A protein surface that mixes leucine and phenylalanine side chains with arginine and glutamate poses two chemical problems at once. A partner has to cover the nonpolar groups closely enough to exclude water, yet leave the neighbouring charges either solvated or suitably paired. A largely helical site on bacterial serine acetyltransferase, an enzyme of cysteine biosynthesis, presents this problem to the 73-residue minibinder examined here. Structures and rankings alike come from computation, and no affinity has been measured.

The target sequence is: MEIPHDSPTQMSATTPDWSREEVTSFWQPSRQLLKTIRGYQKHVKRGGALSMLRRRLCVLEHRFWSVVTGADIPLTCNIGGGLLMPHPNGIVIHPDAIIGVNCLLFQQVTIGTHRGGGVPVLEGHVDVGAGAKILGAVTIPAHSEISANSVVTSWPPRK

The starting binder is: RRRRFRFPGGVLELDDDEYELFRQIIEEESKDDPSSALRYFFILKFFGDENDPDLIDLQQHAFSIFLRLAAAA

Predicted complex (target, then binder):
Amino acid sequence: MEIPHDSPTQMSATTPDWSREEVTSFWQPSRQLLKTIRGYQKHVKRGGALSMLRRRLCVLEHRFWSVVTGADIPLTCNIGGGLLMPHPNGIVIHPDAIIGVNCLLFQQVTIGTHRGGGVPVLEGHVDVGAGAKILGAVTIPAHSEISANSVVTSWPPRK
Amino acid sequence: RRRRFRFPGGVLELDDDEYELFRQIIEEESKDDPSSALRYFFILKFFGDENDPDLIDLQQHAFSIFLRLAAAA
Repeated sequence: MEIPHDSPTQMSATTPDWSREEVTSFWQPSRQLLKTIRGYQKHVKRGGALSMLRRRLCVLEHRFWSVVTGADIPLTCNIGGGLLMPHPNGIVIHPDAIIGVNCLLFQQVTIGTHRGGGVPVLEGHVDVGAGAKILGAVTIPAHSEISANSVVTSWPPRK
Repeated sequence: RRRRFRFPGGVLELDDDEYELFRQIIEEESKDDPSSALRYFFILKFFGDENDPDLIDLQQHAFSIFLRLAAAA
């Protein structure tokens, strides 16, 4: 069996679908939260007083949408385009984790460190089921599906 | 001359120039995404000191921008 290379019917692991992050109505809290992260990182790259004010406003907006969503996703996270979080509550992402393009994270997902150190890398098009814990220096290959409520500290998972 | 907007977990402190820039930012961002004005309105309303006249002015500014853009759509 061959894993398709970005077929028309499968989500790409390399080319972000930015439309998945597009805010098309006011009450899209996870998209609004992501927009604050994208805006913050855009203005970090620019100098000047206007960029500093815009960054400070992004911090305020991020705090607001973090309260609304119940997600803990730092402004500095390396997140590839096209991230979906249909139910953002309880999602926690370590600031040093790397999230590839077009990932899907359900509620109560933790992407964090473990006693042995290190932080996860999710390649593109990784779908993470509700309540899953991905911990430590583990790389989740492209096109993987992580079962709900599983604990993943190595790949492939032992349990 | 420094305006302080208190919210849970922080303070946004603006001088007169920064205050005017904030008003302009709300308008500029709303041109491409009218929901930006609503976002700022709710943030200021929800987190702000309800008795601060500068904060009320910003809230009204944001809401008036949203209404103008919604009427034009």

In the starting model, the binder's N-terminal loop lies along target Arg56, Leu60 and Arg63. Its first helix covers target Leu50, Leu53 and Leu57 and pairs glutamates with Arg54 and Arg56, while its second helix meets target Phe26, Glu61 and Phe64. Each mutant is made from, and compared with, the best design so far, called the parent. Substitutions always refer to the binder.

L21W+E28Y+E29W ranks far lower than the parent. In the first helix, binder Leu21 rests against target Leu53, and Glu28 and Glu29 both form salt bridges with target Arg54. Three large aromatics remove those charge pairs and add considerable bulk, either of which could be costly. The mutant cannot be placed reliably on the target, so its own contacts are unknown.

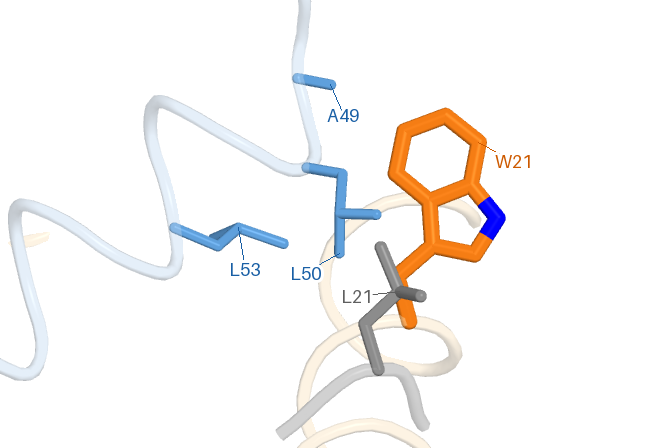
L21W beside target Ala49, Leu50 and Leu53, with the old side chain in gray, the new one in orange and target residues in blue. Here and below, any dashes link polar atoms that lie close in one sampled model; the text goes by what most predictions agree on, which may be fewer bonds.

F46L leaves the ranking essentially unchanged, and the parent is retained. Binder Phe46, in the second helix, makes no lasting contact with the target, and the leucine only grazes target Phe64. The salt bridge from binder Glu28 to target Arg54 also disappears. Neither that bridge nor a ring at position 46 seems essential.

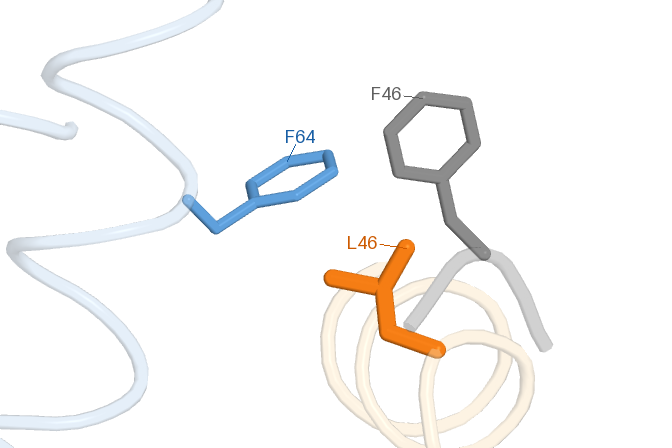
F46L next to target Phe64.

G9Q+E13L+L21N+F47K ranks much lower, with no dependable binding mode. Binder Gly9 and Glu13 hydrogen-bond through the backbone to target Arg63 and Arg56, respectively, and such bonds could in principle survive a change of side chain. The likelier damage comes from placing polar groups where Leu21 covers target Leu53 and Phe47 covers target Phe64 and Val67, although the four effects cannot be separated.

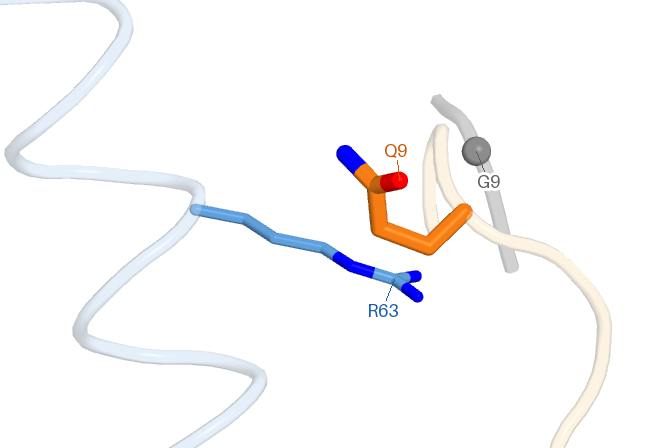
G9Q near target Arg63, with the mutant laid onto the parent's pose.

With L21Y+F22Y, the design falls far below the parent. These first-helix neighbours ordinarily touch target Leu53 and Leu57, respectively, but the mutant has no well-defined position on the target. Tyrosine at 22 adds only a hydroxyl, which could be expensive to bury against a leucine. This pair alone does not show which substitution is responsible.

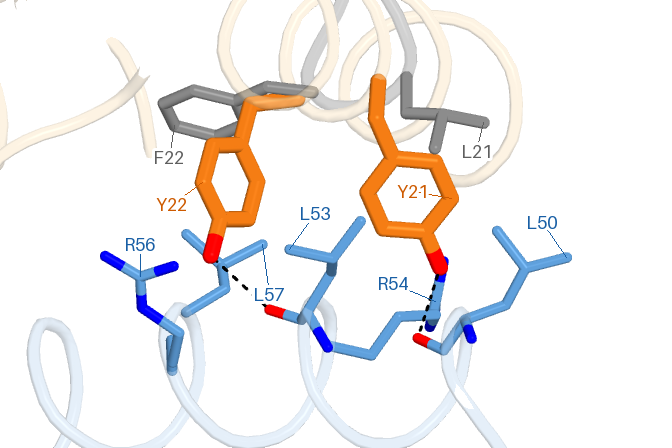
L21Y+F22Y among target Leu50, Leu53, Arg54, Arg56 and Leu57.

F22I+E29V ranks lower, and its placement is uncertain. A shorter, branched side chain replaces the binder ring that meets target Leu57. Valine at 29 relieves a like-charge approach to target Glu61 but forfeits the salt bridge to target Arg54. Both new residues are β-branched, which may also make the first helix less stable.

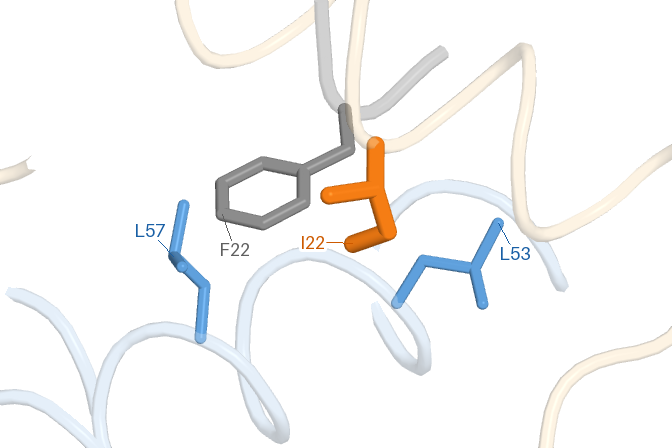
F22I beside target Leu53 and Leu57.

A much lower rank follows from D33M+I43T+F47H. Binder Asp33 lies in a loop with no persistent target contact, whereas Ile43 lies against target Leu60, Glu61 and Phe64, and Phe47 against target Phe64 and Val67. Threonine and histidine make this face of the second helix more polar, a plausible reason why no convincing complex emerges.

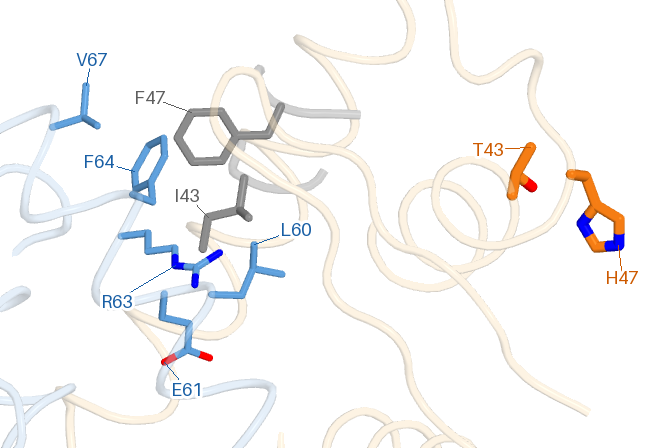
I43T+F47H near target Leu60, Glu61, Phe64 and Val67, with the mutant laid onto the parent's pose.

L21Y on its own ranks about level with the parent and is not carried forward. Where the leucine touches target Leu53, the tyrosine also reaches target Leu50 and Arg54 and hydrogen-bonds to the arginine. Binder Phe5 and Leu12 gain contact with target Leu60, and Phe42 with target Phe64, while binder Ile25 loses target Leu50. These additions bring no net benefit, but position 21 evidently has room for a ring. The earlier decline of L21Y+F22Y therefore points to F22Y, alone or in combination.

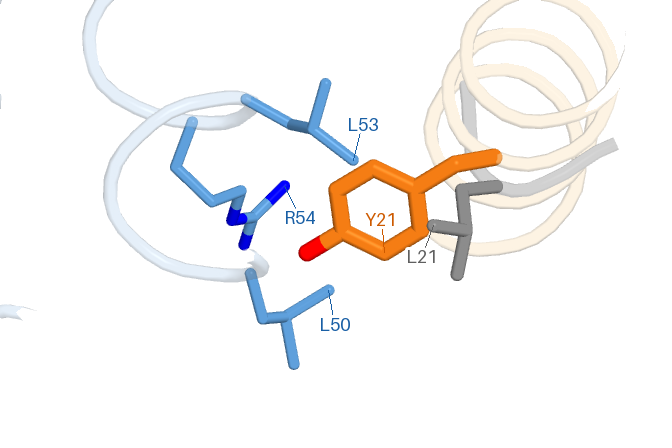
L21Y with target Leu50, Leu53 and Arg54.

L14S+F46W ranks far lower. Binder Leu14 only skims target Leu53 and Arg56, and Phe46 has no stable target partner, so the parent's contacts do little to explain why the mutant lacks a credible docking position. Serine might weaken the binder's own hydrophobic core, or tryptophan might crowd the interface.

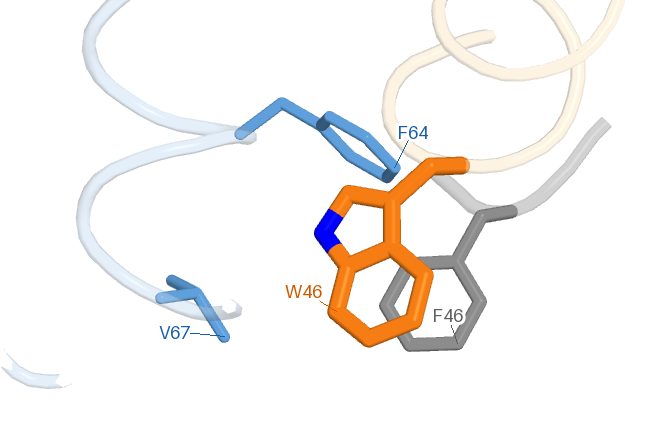
F46W near target Phe64 and Val67.

The mutant F7M+L12A+L38A+F46Y also ranks well below the parent, by a wide margin, and yields no trustworthy complex. In the binder's loop, Phe7 contacts target Leu60 and Leu12 contacts target Arg56. In the second helix, Leu38 brushes target Phe26, while position 46 has no regular contact. The two alanines remove nonpolar surface from separate parts of the interface, which may account for some of the loss.

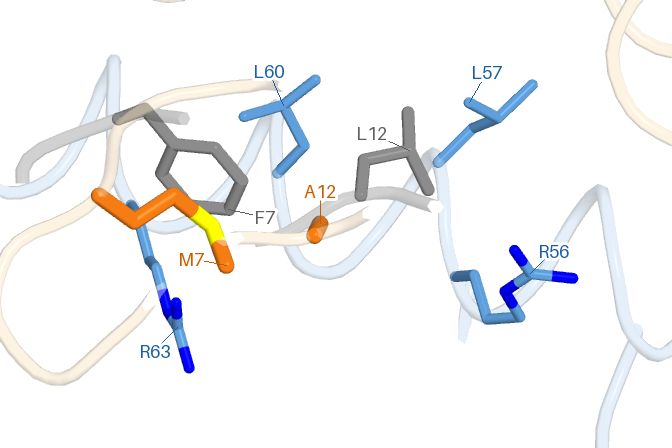
F7M+L12A near target Arg56, Leu57, Leu60 and Arg63, with the mutant laid onto the parent's pose.

P8V+E13F+L14F ranks lower. All three positions lie in the binder's loop: Pro8 lightly contacts target Arg63, Glu13 makes the backbone hydrogen bond to target Arg56, and Leu14 sits at the edge of target Leu53 and Arg56. Removing a proline and adding two rings could reshape this segment, but the modelled arrangement is too uncertain to confirm it.

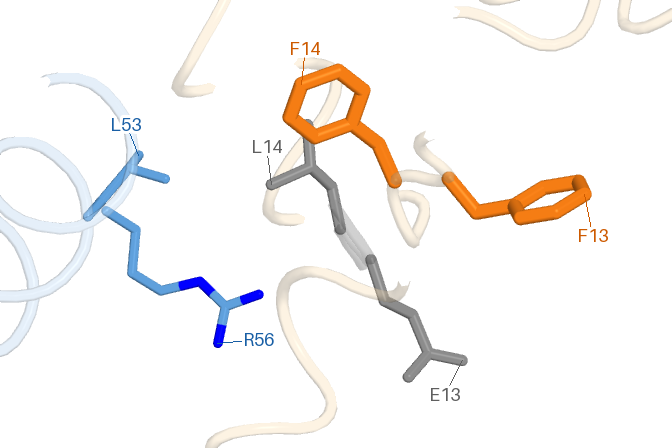
E13F+L14F beside target Leu53 and Arg56.

For L21D+I25V the rank is lower, and the binder's position is unresolved. Aspartate brings a charge to the site facing target Leu53. Valine removes a carbon from binder Ile25, which spans target Leu50, Leu53, Arg54 and Leu57. Both changes would be expected to leave the target's leucines less well covered.

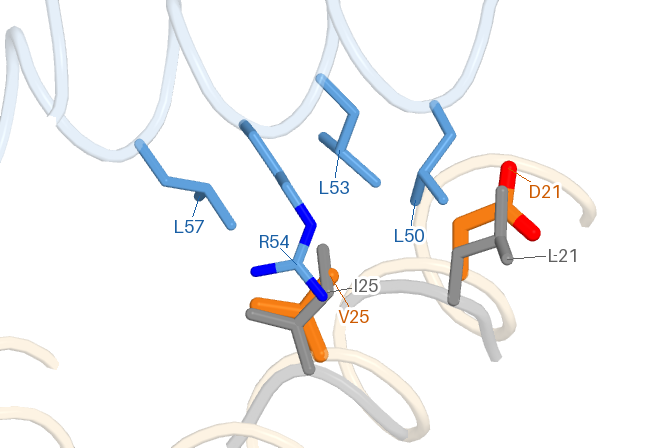
L21D+I25V among target Leu50, Leu53, Arg54 and Leu57, with the mutant laid onto the parent's pose.

L38V+R39I drops far below the parent, and no reliable geometry is found. Binder Leu38 makes only slight contact with target Phe26. Arg39 lies against the same ring and forms a salt bridge with target Glu61, though it also approaches the like charge of target Lys35. Isoleucine offers the glutamate no polar partner, and consecutive β-branched residues may strain the second helix.

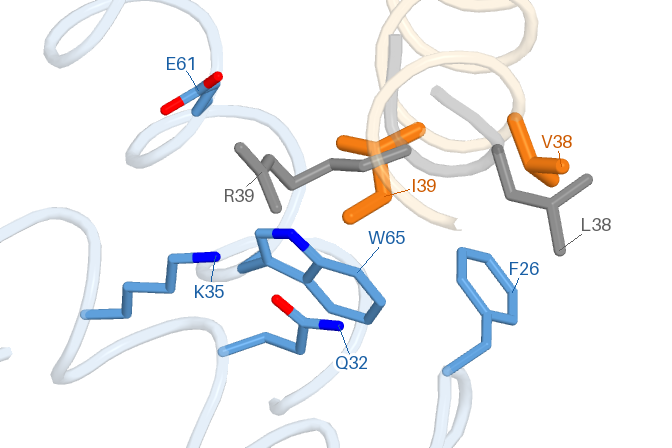
L38V+R39I near target Phe26, Lys35, Glu61 and Trp65.

V11G ranks higher and becomes the parent. Neither valine nor glycine at this loop position holds a contact with the target, so the effect appears indirect. Binder Phe7 moves from target Leu60 to Phe64 and Val67, binder Leu12 shifts from target Arg56 to Leu60, and the bridge from binder Glu28 to target Arg54 is lost. Glycine's backbone freedom may let the loop settle more comfortably over the nonpolar surface.

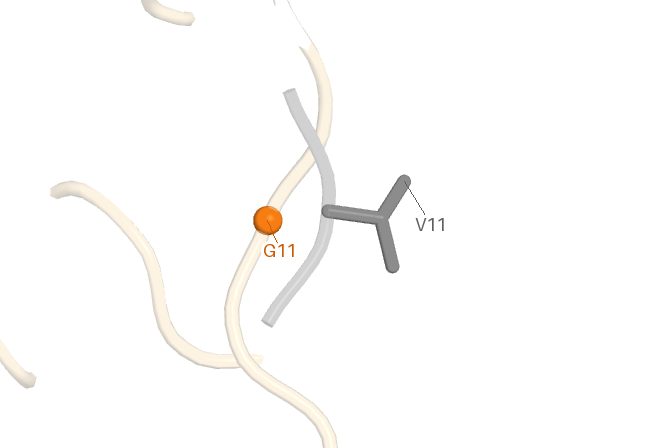
V11G, with no target residue close enough to be drawn.

L12M+F42V+I43L ranks higher than this new parent and replaces it. In the loop, binder Met12 keeps the leucine's contact with target Leu60 and adds target Arg56, as suits a long, flexible side chain. In the second helix, Val42 still meets target Phe26 and Phe64, and Leu43 still meets target Leu60 and Glu61. Binder Phe5 gains target Leu60 as Phe7 leaves target Phe64 and Val67. All three substitutions preserve hydrophobicity while altering shape, suggesting a better fit, although none can be credited individually.

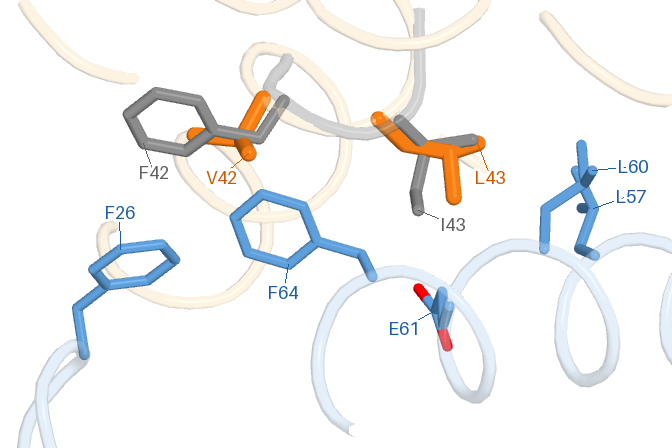
F42V+I43L against target Phe26, Leu57, Leu60, Glu61 and Phe64.

S35N+Q59K earns a higher rank, and both substitutions are kept. Binder Ser35, in the second helix, makes only glancing contact with target Ser25 and Phe26, whereas the longer asparagine rests against Phe26. Position 59, in the third helix, stays clear of the target as either residue. The added contact is the more visible explanation, but an effect of the lysine on the binder's fold or charge is not excluded.

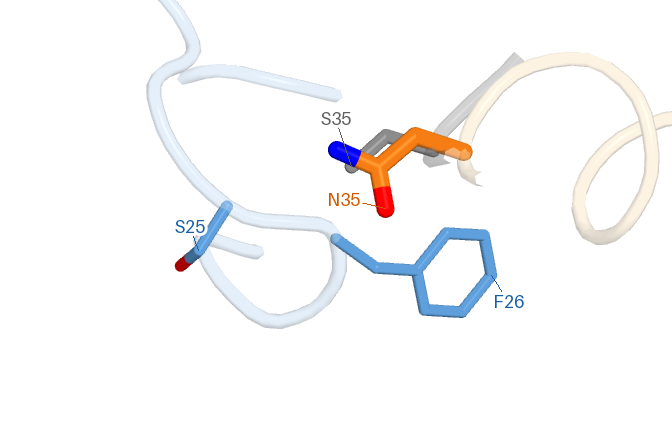
S35N beside target Ser25 and Phe26.

I25L+N35K+L43F ranks far lower and gives no well-supported complex. In the parent, binder Ile25 contacts target Leu50, Leu53 and Arg54, Asn35 contacts target Phe26, and Leu43 contacts target Leu60 and Glu61. The mutant alters branching at the first site, adds a long cation at the second and inserts a ring at the third. Since positions 25 and 43 remain hydrophobic, poor shape or the new charge is a likelier cause than lost nonpolar character.

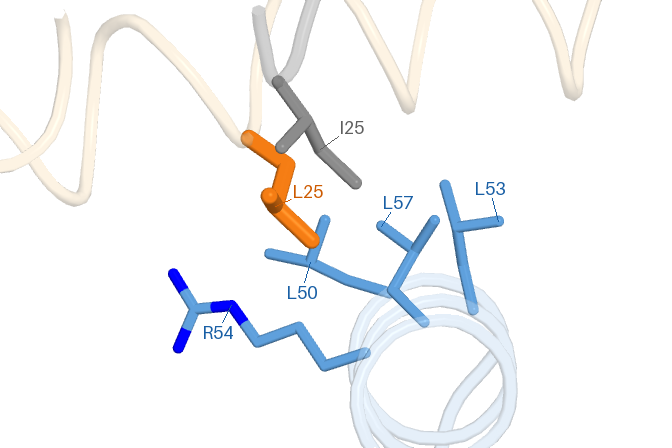
I25L among target Leu50, Leu53, Arg54 and Leu57.

The rank of F22L+N35D+Y40R is much lower, with the docking again in doubt. Binder Phe22 loses the ring that touches target Leu57, and Tyr40, now only marginally in contact with that leucine, becomes charged. Aspartate at 35 puts a further charge beside target Phe26. Reduced cover for the target's nonpolar groups is a reasonable, if unproven, explanation.

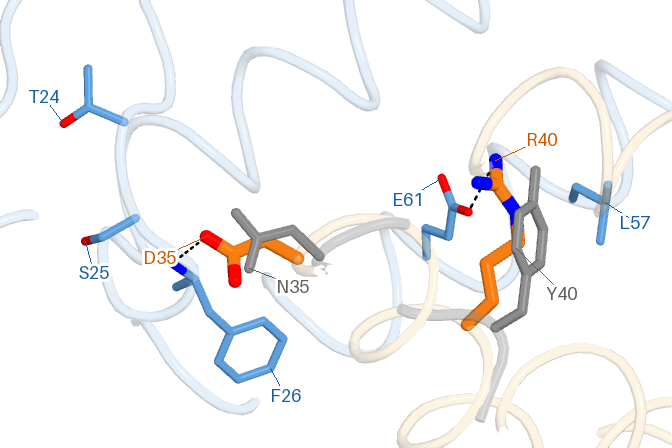
N35D+Y40R near target Thr24, Ser25, Phe26, Leu57 and Glu61.

G9A+R39N+F46V+I56V ranks higher and is adopted as the parent. Binder Gly9 has no persistent contact at this stage, but alanine reaches target Leu60. Asn39 exchanges the arginine's salt bridge to target Glu61 for a hydrogen bond, retaining a polar partner without the like-charge approach to target Lys35. Val46 keeps the contact that Phe46 by now makes with target Phe64, and position 56 remains off the interface. Binder Asn35 gains a hydrogen bond to the backbone of target Phe26, while binder Phe7 loses target Leu60 and Arg63. The improvement belongs to the set as a whole.

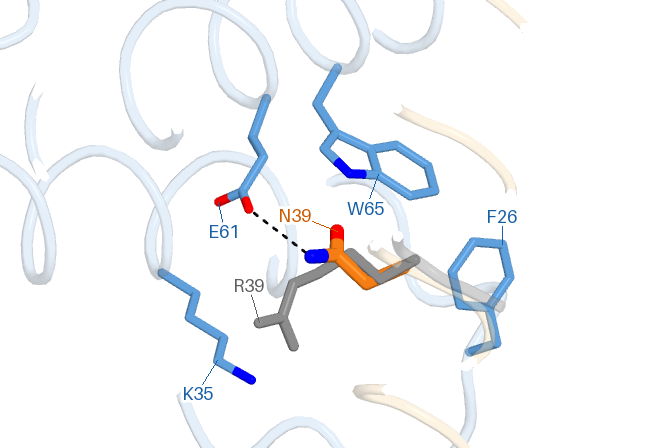
R39N with target Phe26, Lys35, Glu61 and Trp65.

P8L+F22I+I25M+F47E ranks far lower, and the binder cannot be located with any assurance. In the parent, binder Pro8 makes a backbone hydrogen bond to target Arg63, Phe22 and Ile25 share target Leu57, and Ile25 also covers target Leu50 and Leu53. Phe47 lies against target Leu60 and Phe64, a setting that should be particularly unfavourable for glutamate, although the other substitutions may contribute.

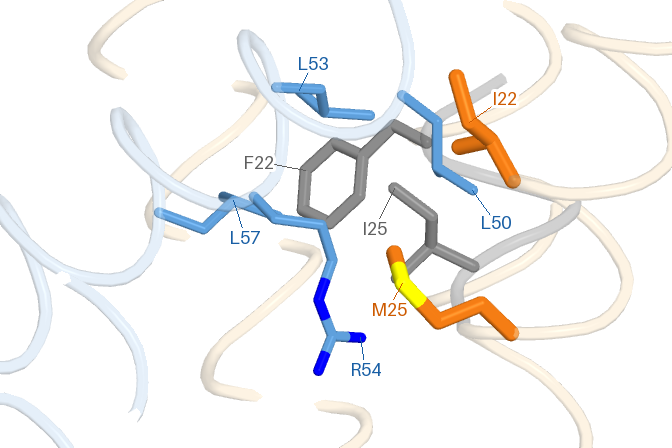
F22I+I25M among target Leu50, Leu53, Arg54 and Leu57.

The best design overall thus carries G9A+V11G+L12M+S35N+R39N+F42V+I43L+F46V+I56V+Q59K. It ranks far higher than the starting binder, and its interface is predicted with confidence.

Its sequence is: RRRRFRFPAGGMELDDDEYELFRQIIEEESKDDPNSALNYFVLLKVFGDENDPDLVDLKQHAFSIFLRLAAAA

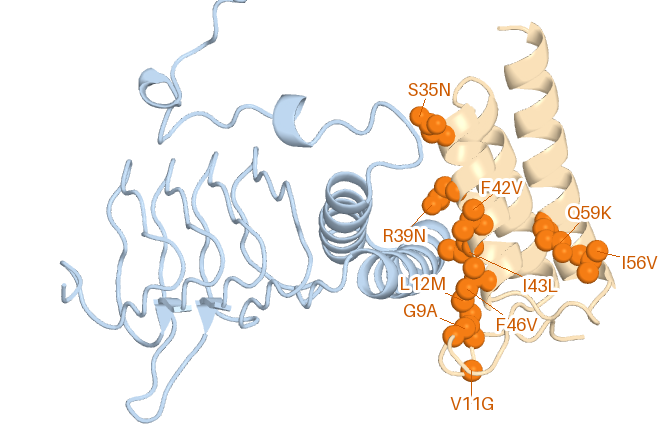
The final complex, with the target in pale blue, the binder in pale orange and side chains that differ from the start as orange spheres.

The predictions favor a binder that covers the target's leucines and phenylalanines with well-fitted nonpolar side chains. On the first helix, Leu21, Phe22 and Ile25 together cover target Ala49, Leu50, Leu53 and Leu57. Position 21 also accepts tyrosine, whereas every mutant altered at 22 or 25 ranks lower, always with other substitutions present. On the second helix, the favored residues are aliphatic at 38, 42, 43 and 46 and phenylalanine at 47, facing target Phe26, Leu60 and Phe64. In the loop, Phe5, Ala9 and Met12 gather around target Leu60, and glycine at 11 helps without touching the target.

Around these contacts, the predictions favor polar partners suited to their neighbours. Binder Glu18 and Glu29 pair with target Arg56 and Arg54, and backbone hydrogen bonds at binder positions 8 and 13 engage target Arg63 and Arg56. Neutral asparagines at 35 and 39 bond to the backbone of target Phe26 and to target Glu61, respectively. The changes to avoid, judged from combined substitutions, are polar or charged residues at 43 and 47, small polar ones at 21, a charge at 35, a nonpolar residue at 39 and larger aromatics at 46. Fit appears to count for more than bulk in the predicted binding to this site.